# Substitutions in a minibinder against a bacterial metallopeptidase family protein

The starting design is a 65-residue minibinder with an extended N-terminal loop and two helices, set against a bacterial metallopeptidase family protein.

Target sequence: MQISDEHFDKLITRAMDELPQEYISGLDNVAIVQADDPTDEQKQKMHIDDHHLLLGLYEGIPLPARGAGYTFVLPDKITLFKHPLLKVSHDEHEFFEQVKRTLWHEMAHFYGLSHSDMDRLQQKNS

Starting design: NPPFLNFKMPRGKAKSDEDFELRLKIAEEALEQAEKEGDKRQAMAVRIFIYILKIQWEEFKKKNQ

In silico complex, binder last:
Amino acid sequence: MQISDEHFDKLITRAMDELPQEYISGLDNVAIVQADDPTDEQKQKMHIDDHHLLLGLYEGIPLPARGAGYTFVLPDKITLFKHPLLKVSHDEHEFFEQVKRTLWHEMAHFYGLSHSDMDRLQQKNS
Amino acid sequence: NPPFLNFKMPRGKAKSDEDFELRLKIAEEALEQAEKEGDKRQAMAVRIFIYILKIQWEEFKKKNQ
């Protein structure tokens, strides 16, 4: 199965629209980006070995750890990895559900939420 | 390769029309730069960033009516 960058971008936008809007509107200086694959550096930082897939990644300063000051900073980013997401998906419907689940999971890292908190706020994702 | 998302944004959410307009201007300039450089993936990311800015501003206005 193949998904164009333009189609993936549309699916990301649709996933944002279907996720709880309070958490979408609460993203503070966070960009959502696509990439083909994680880098070796990203996998190393997340302790991902050759037997595990990294579907998405939040890189930034989680909301509870941010200071009170008003400063100009580069956006944090949530990266969604196209090839890992395709690898775990049998069709476009499953790919979209994986995009939505992965986006939600990485957003929860921004909020400093635990895995169990994420499960309570939404349907279980494992 | 060009630096990814190399624009700086004030921390926190927009608190006024002027603050929102500043944030939107910064992001729109980043979009123009990404399009000028032919970086389609960066342009897509900035368009989504702008979409989020607009959602945030509409929610703020709703909550503060």

All structures and binding changes here are a model's predictions rather than experimental observations.

The binder's loop runs along target residues Y70 to P75, pairing backbone to backbone with T71 and V73. Binder helix 2 stretches from the target's acidic D5, E6 and D9, across nonpolar I12, M16 and I32, to S25. Each candidate is built on the incumbent, the best design so far, and compared with it.

## L to R at position 5, F to L at position 7

This candidate is predicted to bind more weakly than the starting design. Binder L5 rests against target A31, whereas R5 only grazes target L74. Binder L7 keeps the contact F7 makes with target P75, but the backbone hydrogen bond from binder R11 to target T71 disappears. A loosened loop may explain the result, and neither substitution is kept.

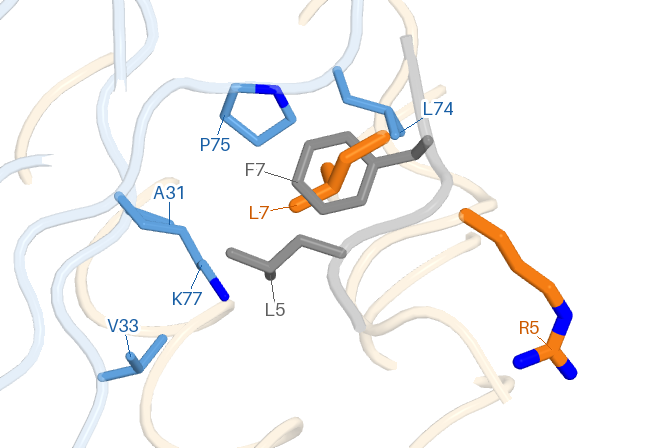
L to R at position 5 and F to L at position 7 near target A31, L74 and P75, with old side chains gray, new ones orange and target residues blue. Throughout, dashed lines are the polar contacts of just the one model drawn; only those that persist from model to model count as bonds in the text.

## K to L at position 8, M to Y at position 44

Together these substitutions are predicted to stabilize the complex. Binder L8 meets the same target F72, V73 and L74 as the lysine, and Y44 covers target D5, E6 and D9 as the methionine does. With the partners unchanged, any gain may lie in fit: leucine suits a nonpolar patch, and tyrosine offers a broad ring with a polar tip. Their shares cannot be separated, and both enter the incumbent.

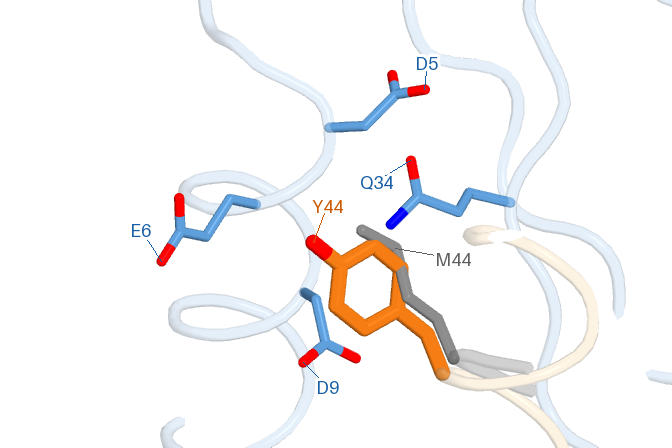
M to Y at position 44, with target D5, E6, D9 and Q34.

## N to Y at position 6, L to K at position 22

The model predicts weaker binding for this pair. Binder N6 and L22 only brush target L74 and F72, respectively, and neither replacement finds a lasting partner. Such marginal contacts do not readily explain the loss. The incumbent stands.

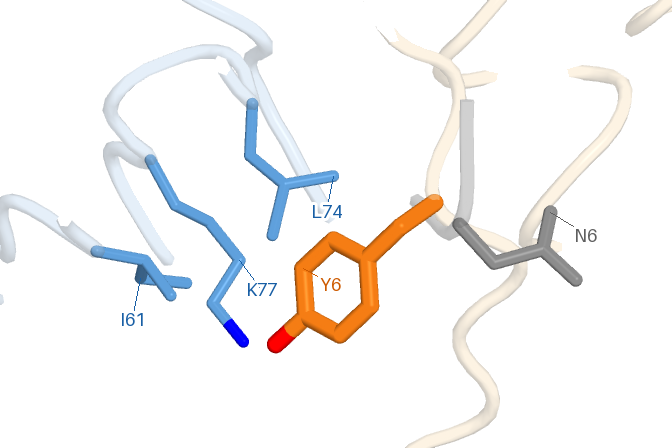
N to Y at position 6, with target I61, L74 and K77.

## L to M at position 5, M to Q at position 9

This candidate is predicted to destabilize the complex greatly, and the model cannot place it reliably. In the incumbent, binder L5 touches target A31, V33 and K77, while M9 lies against target N29 and shares a backbone hydrogen bond with V73. Glutamine could still make that bond, so side-chain fit at either position is a likelier cause. Both substitutions are dropped.

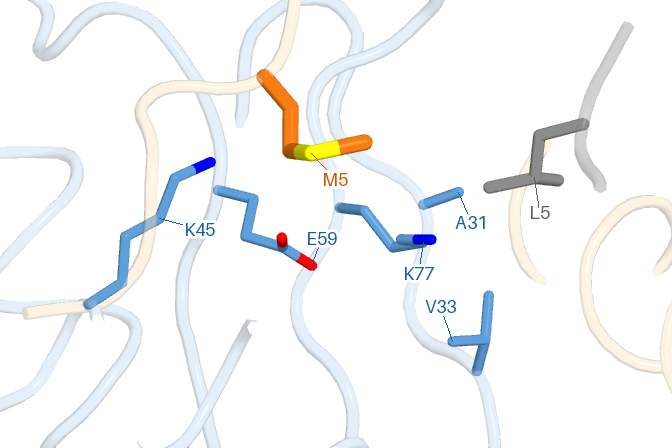
L to M at position 5, overlaid on the incumbent's pose, with target A31, V33 and K77.

## L to W at position 8, M to S at position 9

Predicted binding is far weaker, with no dependable pose. Tryptophan may be too bulky where binder L8 meets target F72, V73 and L74, and serine too short to replace M9 against target N29. The incumbent keeps L8 and M9.

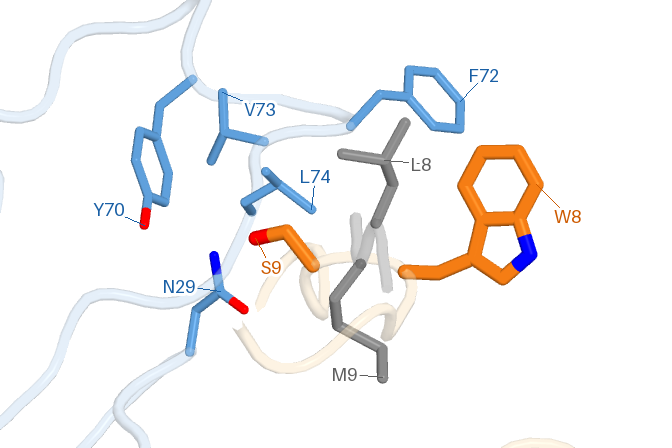
L to W at position 8 and M to S at position 9, with target N29, F72, V73 and L74.

## R to K at position 11, Y to T at position 44

A large destabilization of the complex is predicted. Binder K11 retains the backbone pairing with target T71 and adds a hydrogen bond to the G67 backbone, but gives up the arginine's contacts with R66 and V73. Binder T44 hydrogen-bonds to target D9 yet no longer reaches D5 or E6. The new bonds apparently fail to repay the lost surface, and the candidate is set aside.

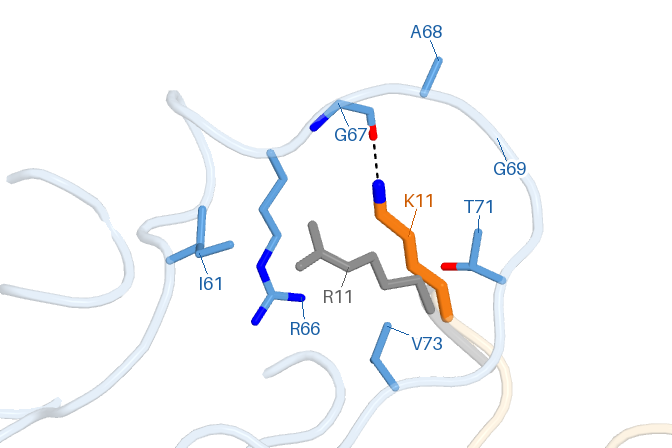
R to K at position 11, with target R66, G67, T71 and V73.

## P to L at position 10, Q to D at position 56

The pair is predicted to bind much more weakly, and its placement is uncertain. Binder P10 sits against target Y70 and F72 and probably stiffens the loop. Binder Q56 hydrogen-bonds to the backbone of target S25 and L27, whereas aspartate is shorter and has no side-chain donor for backbone carbonyls. Either loss could matter, and neither substitution is retained.

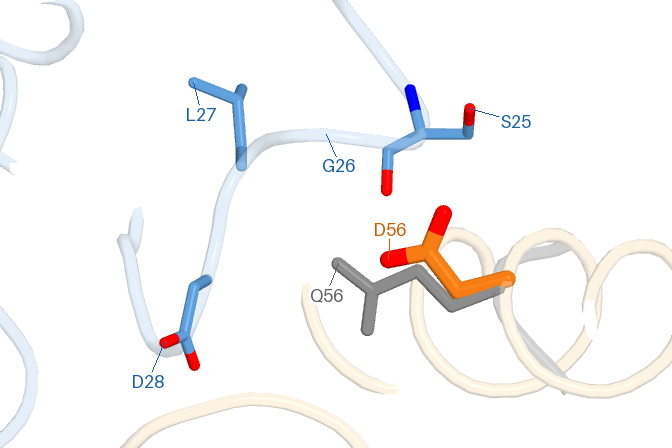
Q to D at position 56, overlaid on the incumbent's pose, with target S25 to D28.

## M to F at position 9, I to E at position 52

These substitutions are predicted to destabilize the complex severely, leaving no trustworthy pose. A rigid ring may not fit where flexible binder M9 meets target N29. Glutamate replaces binder I52 beside target M16, probably putting a charge in nonpolar surroundings. The incumbent is unchanged.

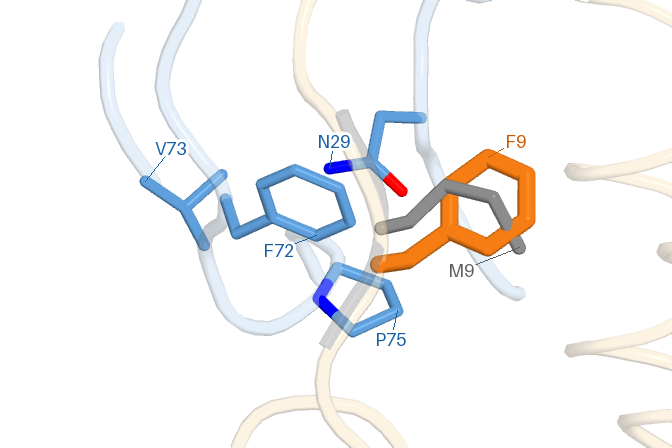
M to F at position 9, overlaid on the incumbent's pose, with target N29, F72, V73 and P75.

## N to D at position 6, I to T at position 55

Much weaker binding is predicted here. Binder D6 skims target L74 just as N6 does, while the smaller T55 nearly loses the isoleucine's contact with target S25. Binder Y44 also slips off target D5 and E6, despite gaining a hydrogen bond to the D9 backbone. Helix 2 may be seated less well, and the pair is discarded.

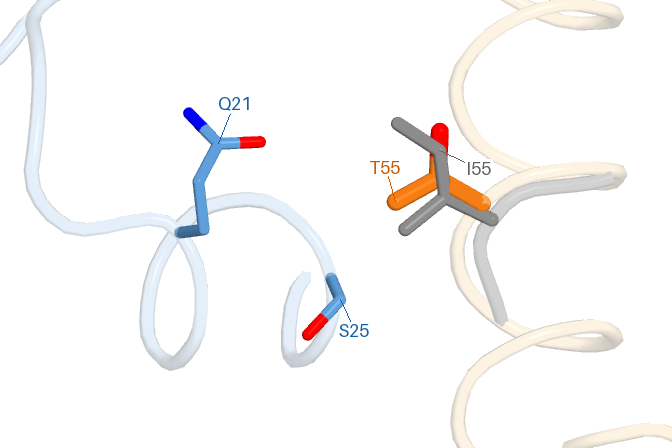
I to T at position 55, with target Q21 and S25.

## K to W at position 13, Y to F at position 51

The candidate is predicted to bind far more weakly, and the model settles on no reliable arrangement. In the incumbent, binder K13 touches target G26 and hydrogen-bonds to the S25 backbone, while Y51 leans on target M16 and hydrogen-bonds to D17. Phenylalanine lacks the hydroxyl for that bond, and tryptophan may crowd the target loop. Neither goes forward.

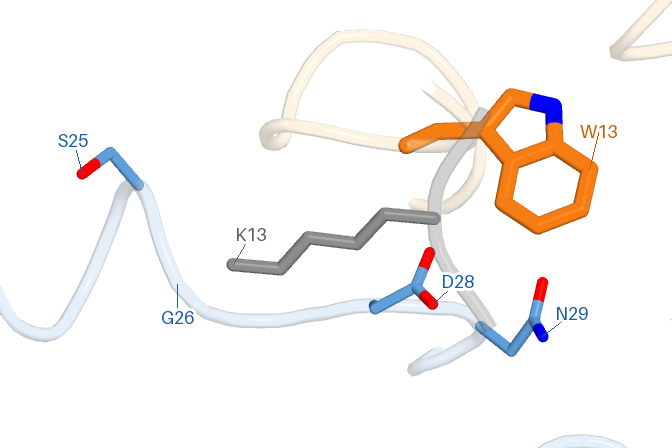
K to W at position 13, with target S25, G26, D28 and N29.

## F to R at position 49, I to V at position 52

The complex is predicted to be strongly destabilized, with the binder's position in doubt. Binder F49 spans target N29, V30, A31 and P75, a largely nonpolar site that probably suits arginine poorly. Valine also shortens the reach of binder position 52 toward target M16. F49 and I52 stay.

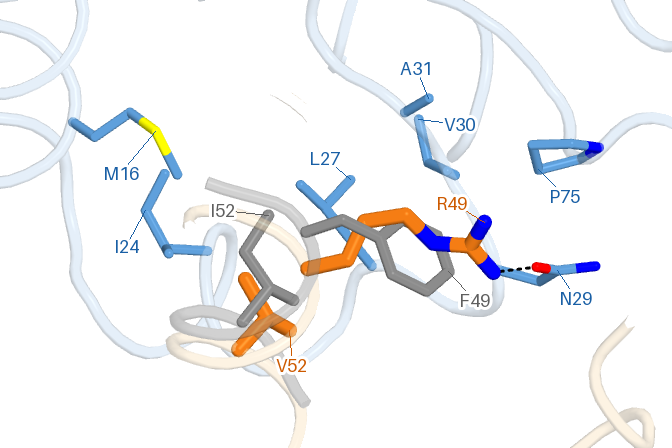
F to R at position 49 and I to V at position 52, with target M16, N29, V30, A31 and P75.

## K to M at position 13, E to M at position 59

This pair is predicted to bind more weakly. Binder M13 touches target G26 and D28, and M59 touches target S25, but the hydrogen bonds that K13 and E59 make to S25 are gone. This edge of the site seems to prefer polar partners, and the incumbent holds.

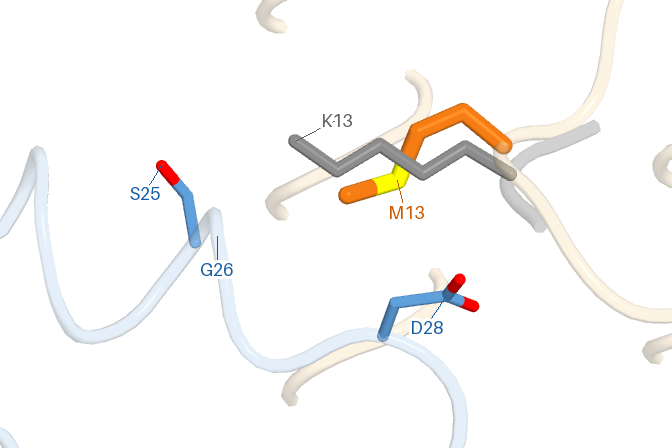
K to M at position 13, with target S25, G26 and D28.

## I to R at position 48, I to L at position 55

The candidate is predicted to bind more tightly. Binder I48 makes only nonpolar contact, with target M16 and I32. R48 lies along target I12, T13 and M16, forms a salt bridge with D9, and hydrogen-bonds to T13 and the backbones of D9 and I32. Its long stem seems to preserve packing while its charged tip reaches polar partners. Binder L55 keeps the contact with target S25. The arginine is the more evident explanation, though it is not tested alone, and both join the incumbent.

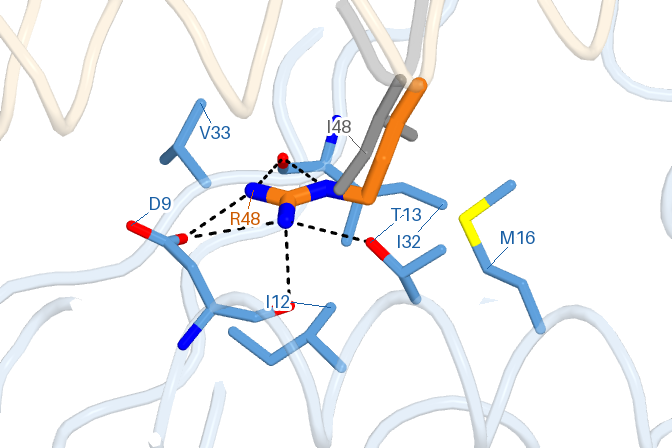
I to R at position 48, with target D9, I12, T13, M16 and I32.

## F to V at position 49, L to I at position 55

Predicted binding becomes much weaker. Binder V49 reaches only target A31, abandoning N29, V30 and P75, and neighboring R48 loses its hydrogen bonds to target T13 and the D9 backbone. Binder I55 still meets target S25, so suspicion falls mainly on the missing ring. The incumbent remains.

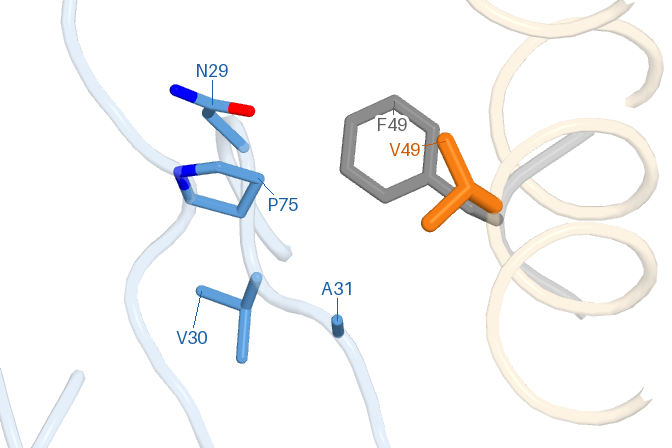
F to V at position 49, with target N29, V30, A31 and P75.

## I to L at position 52, Q to E at position 56

These substitutions are predicted to destabilize the complex substantially. Binder L52 shifts from target M16 to L27, V30 and I32. Binder E56 still touches target S25 but loses the backbone hydrogen bonds to S25 and L27, consistent with a carboxylate's inability to donate them. Binder G12 also loses its bond to target D28. Neither substitution is adopted.

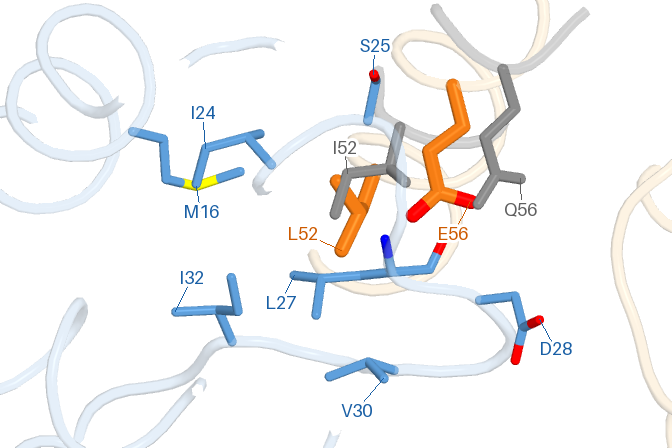
I to L at position 52 and Q to E at position 56, with target M16, S25, L27, V30 and I32.

## P to H at position 3, R to E at position 11

The model predicts that this pair destabilizes the complex. Binder P3 has only a glancing contact with target Q34, and H3 has no persistent one. Binder E11 preserves the backbone bond to target T71 and the contact with V73, but adjacent G12 loses its hydrogen bond to target D28. A small shift of the loop may be responsible, and the incumbent is kept.

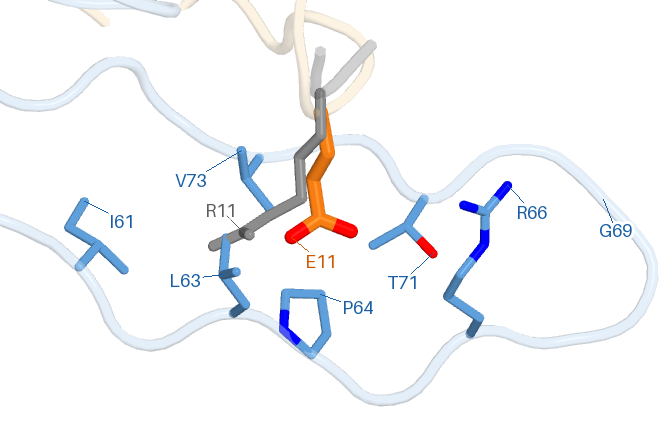
R to E at position 11, with target R66, T71 and V73.

## The final design

The best design overall carries K to L at position 8, M to Y at position 44, I to R at position 48 and I to L at position 55. It is predicted to bind far more tightly than the start, with a confidently modelled interface.

Final sequence: NPPFLNFLMPRGKAKSDEDFELRLKIAEEALEQAEKEGDKRQAYAVRRFIYILKLQWEEFKKKNQ

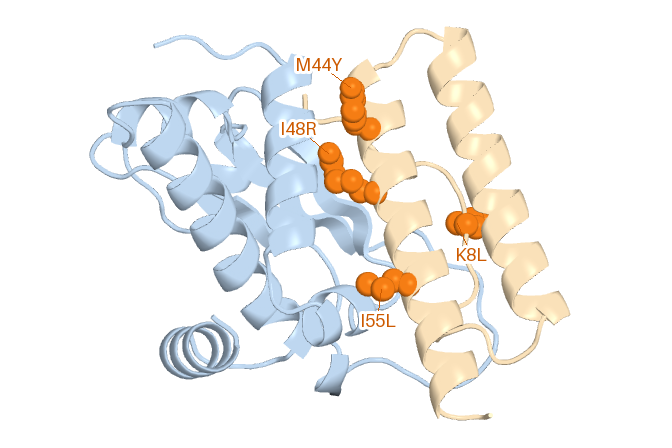
The whole final complex, with the target pale blue, the binder pale orange and side chains that differ from the start as orange spheres.

## What this target wants from a binder

Because substitutions come in pairs, preferences at single positions are inferences. In the binder's loop, the predictions favor backbone hydrogen bonds from M9, R11 and G12 to target V73, T71 and D28. They also favor nonpolar L5, L8, M9 and P10 against the surface around target A31, N29 and Y70 to L74.

On binder helix 2, they favor R41, Y44 and R48 facing the target's acidic patch, with R48 long enough to cover nonpolar surface and still reach target D9. The center calls for aromatic F49, nonpolar I52 beside target M16, and the Y51 hydroxyl toward target D17. Around target S25, the favored binder residues are L55, hydrogen-bond-donating Q56, and polar K13 and E59.

The predictions argue against shrinking binder positions 44, 49 or 55, charging 49 or 52, placing an acid at 56, and replacing M9 or R11. A new contact appears to be worth little if it comes at the expense of these anchors.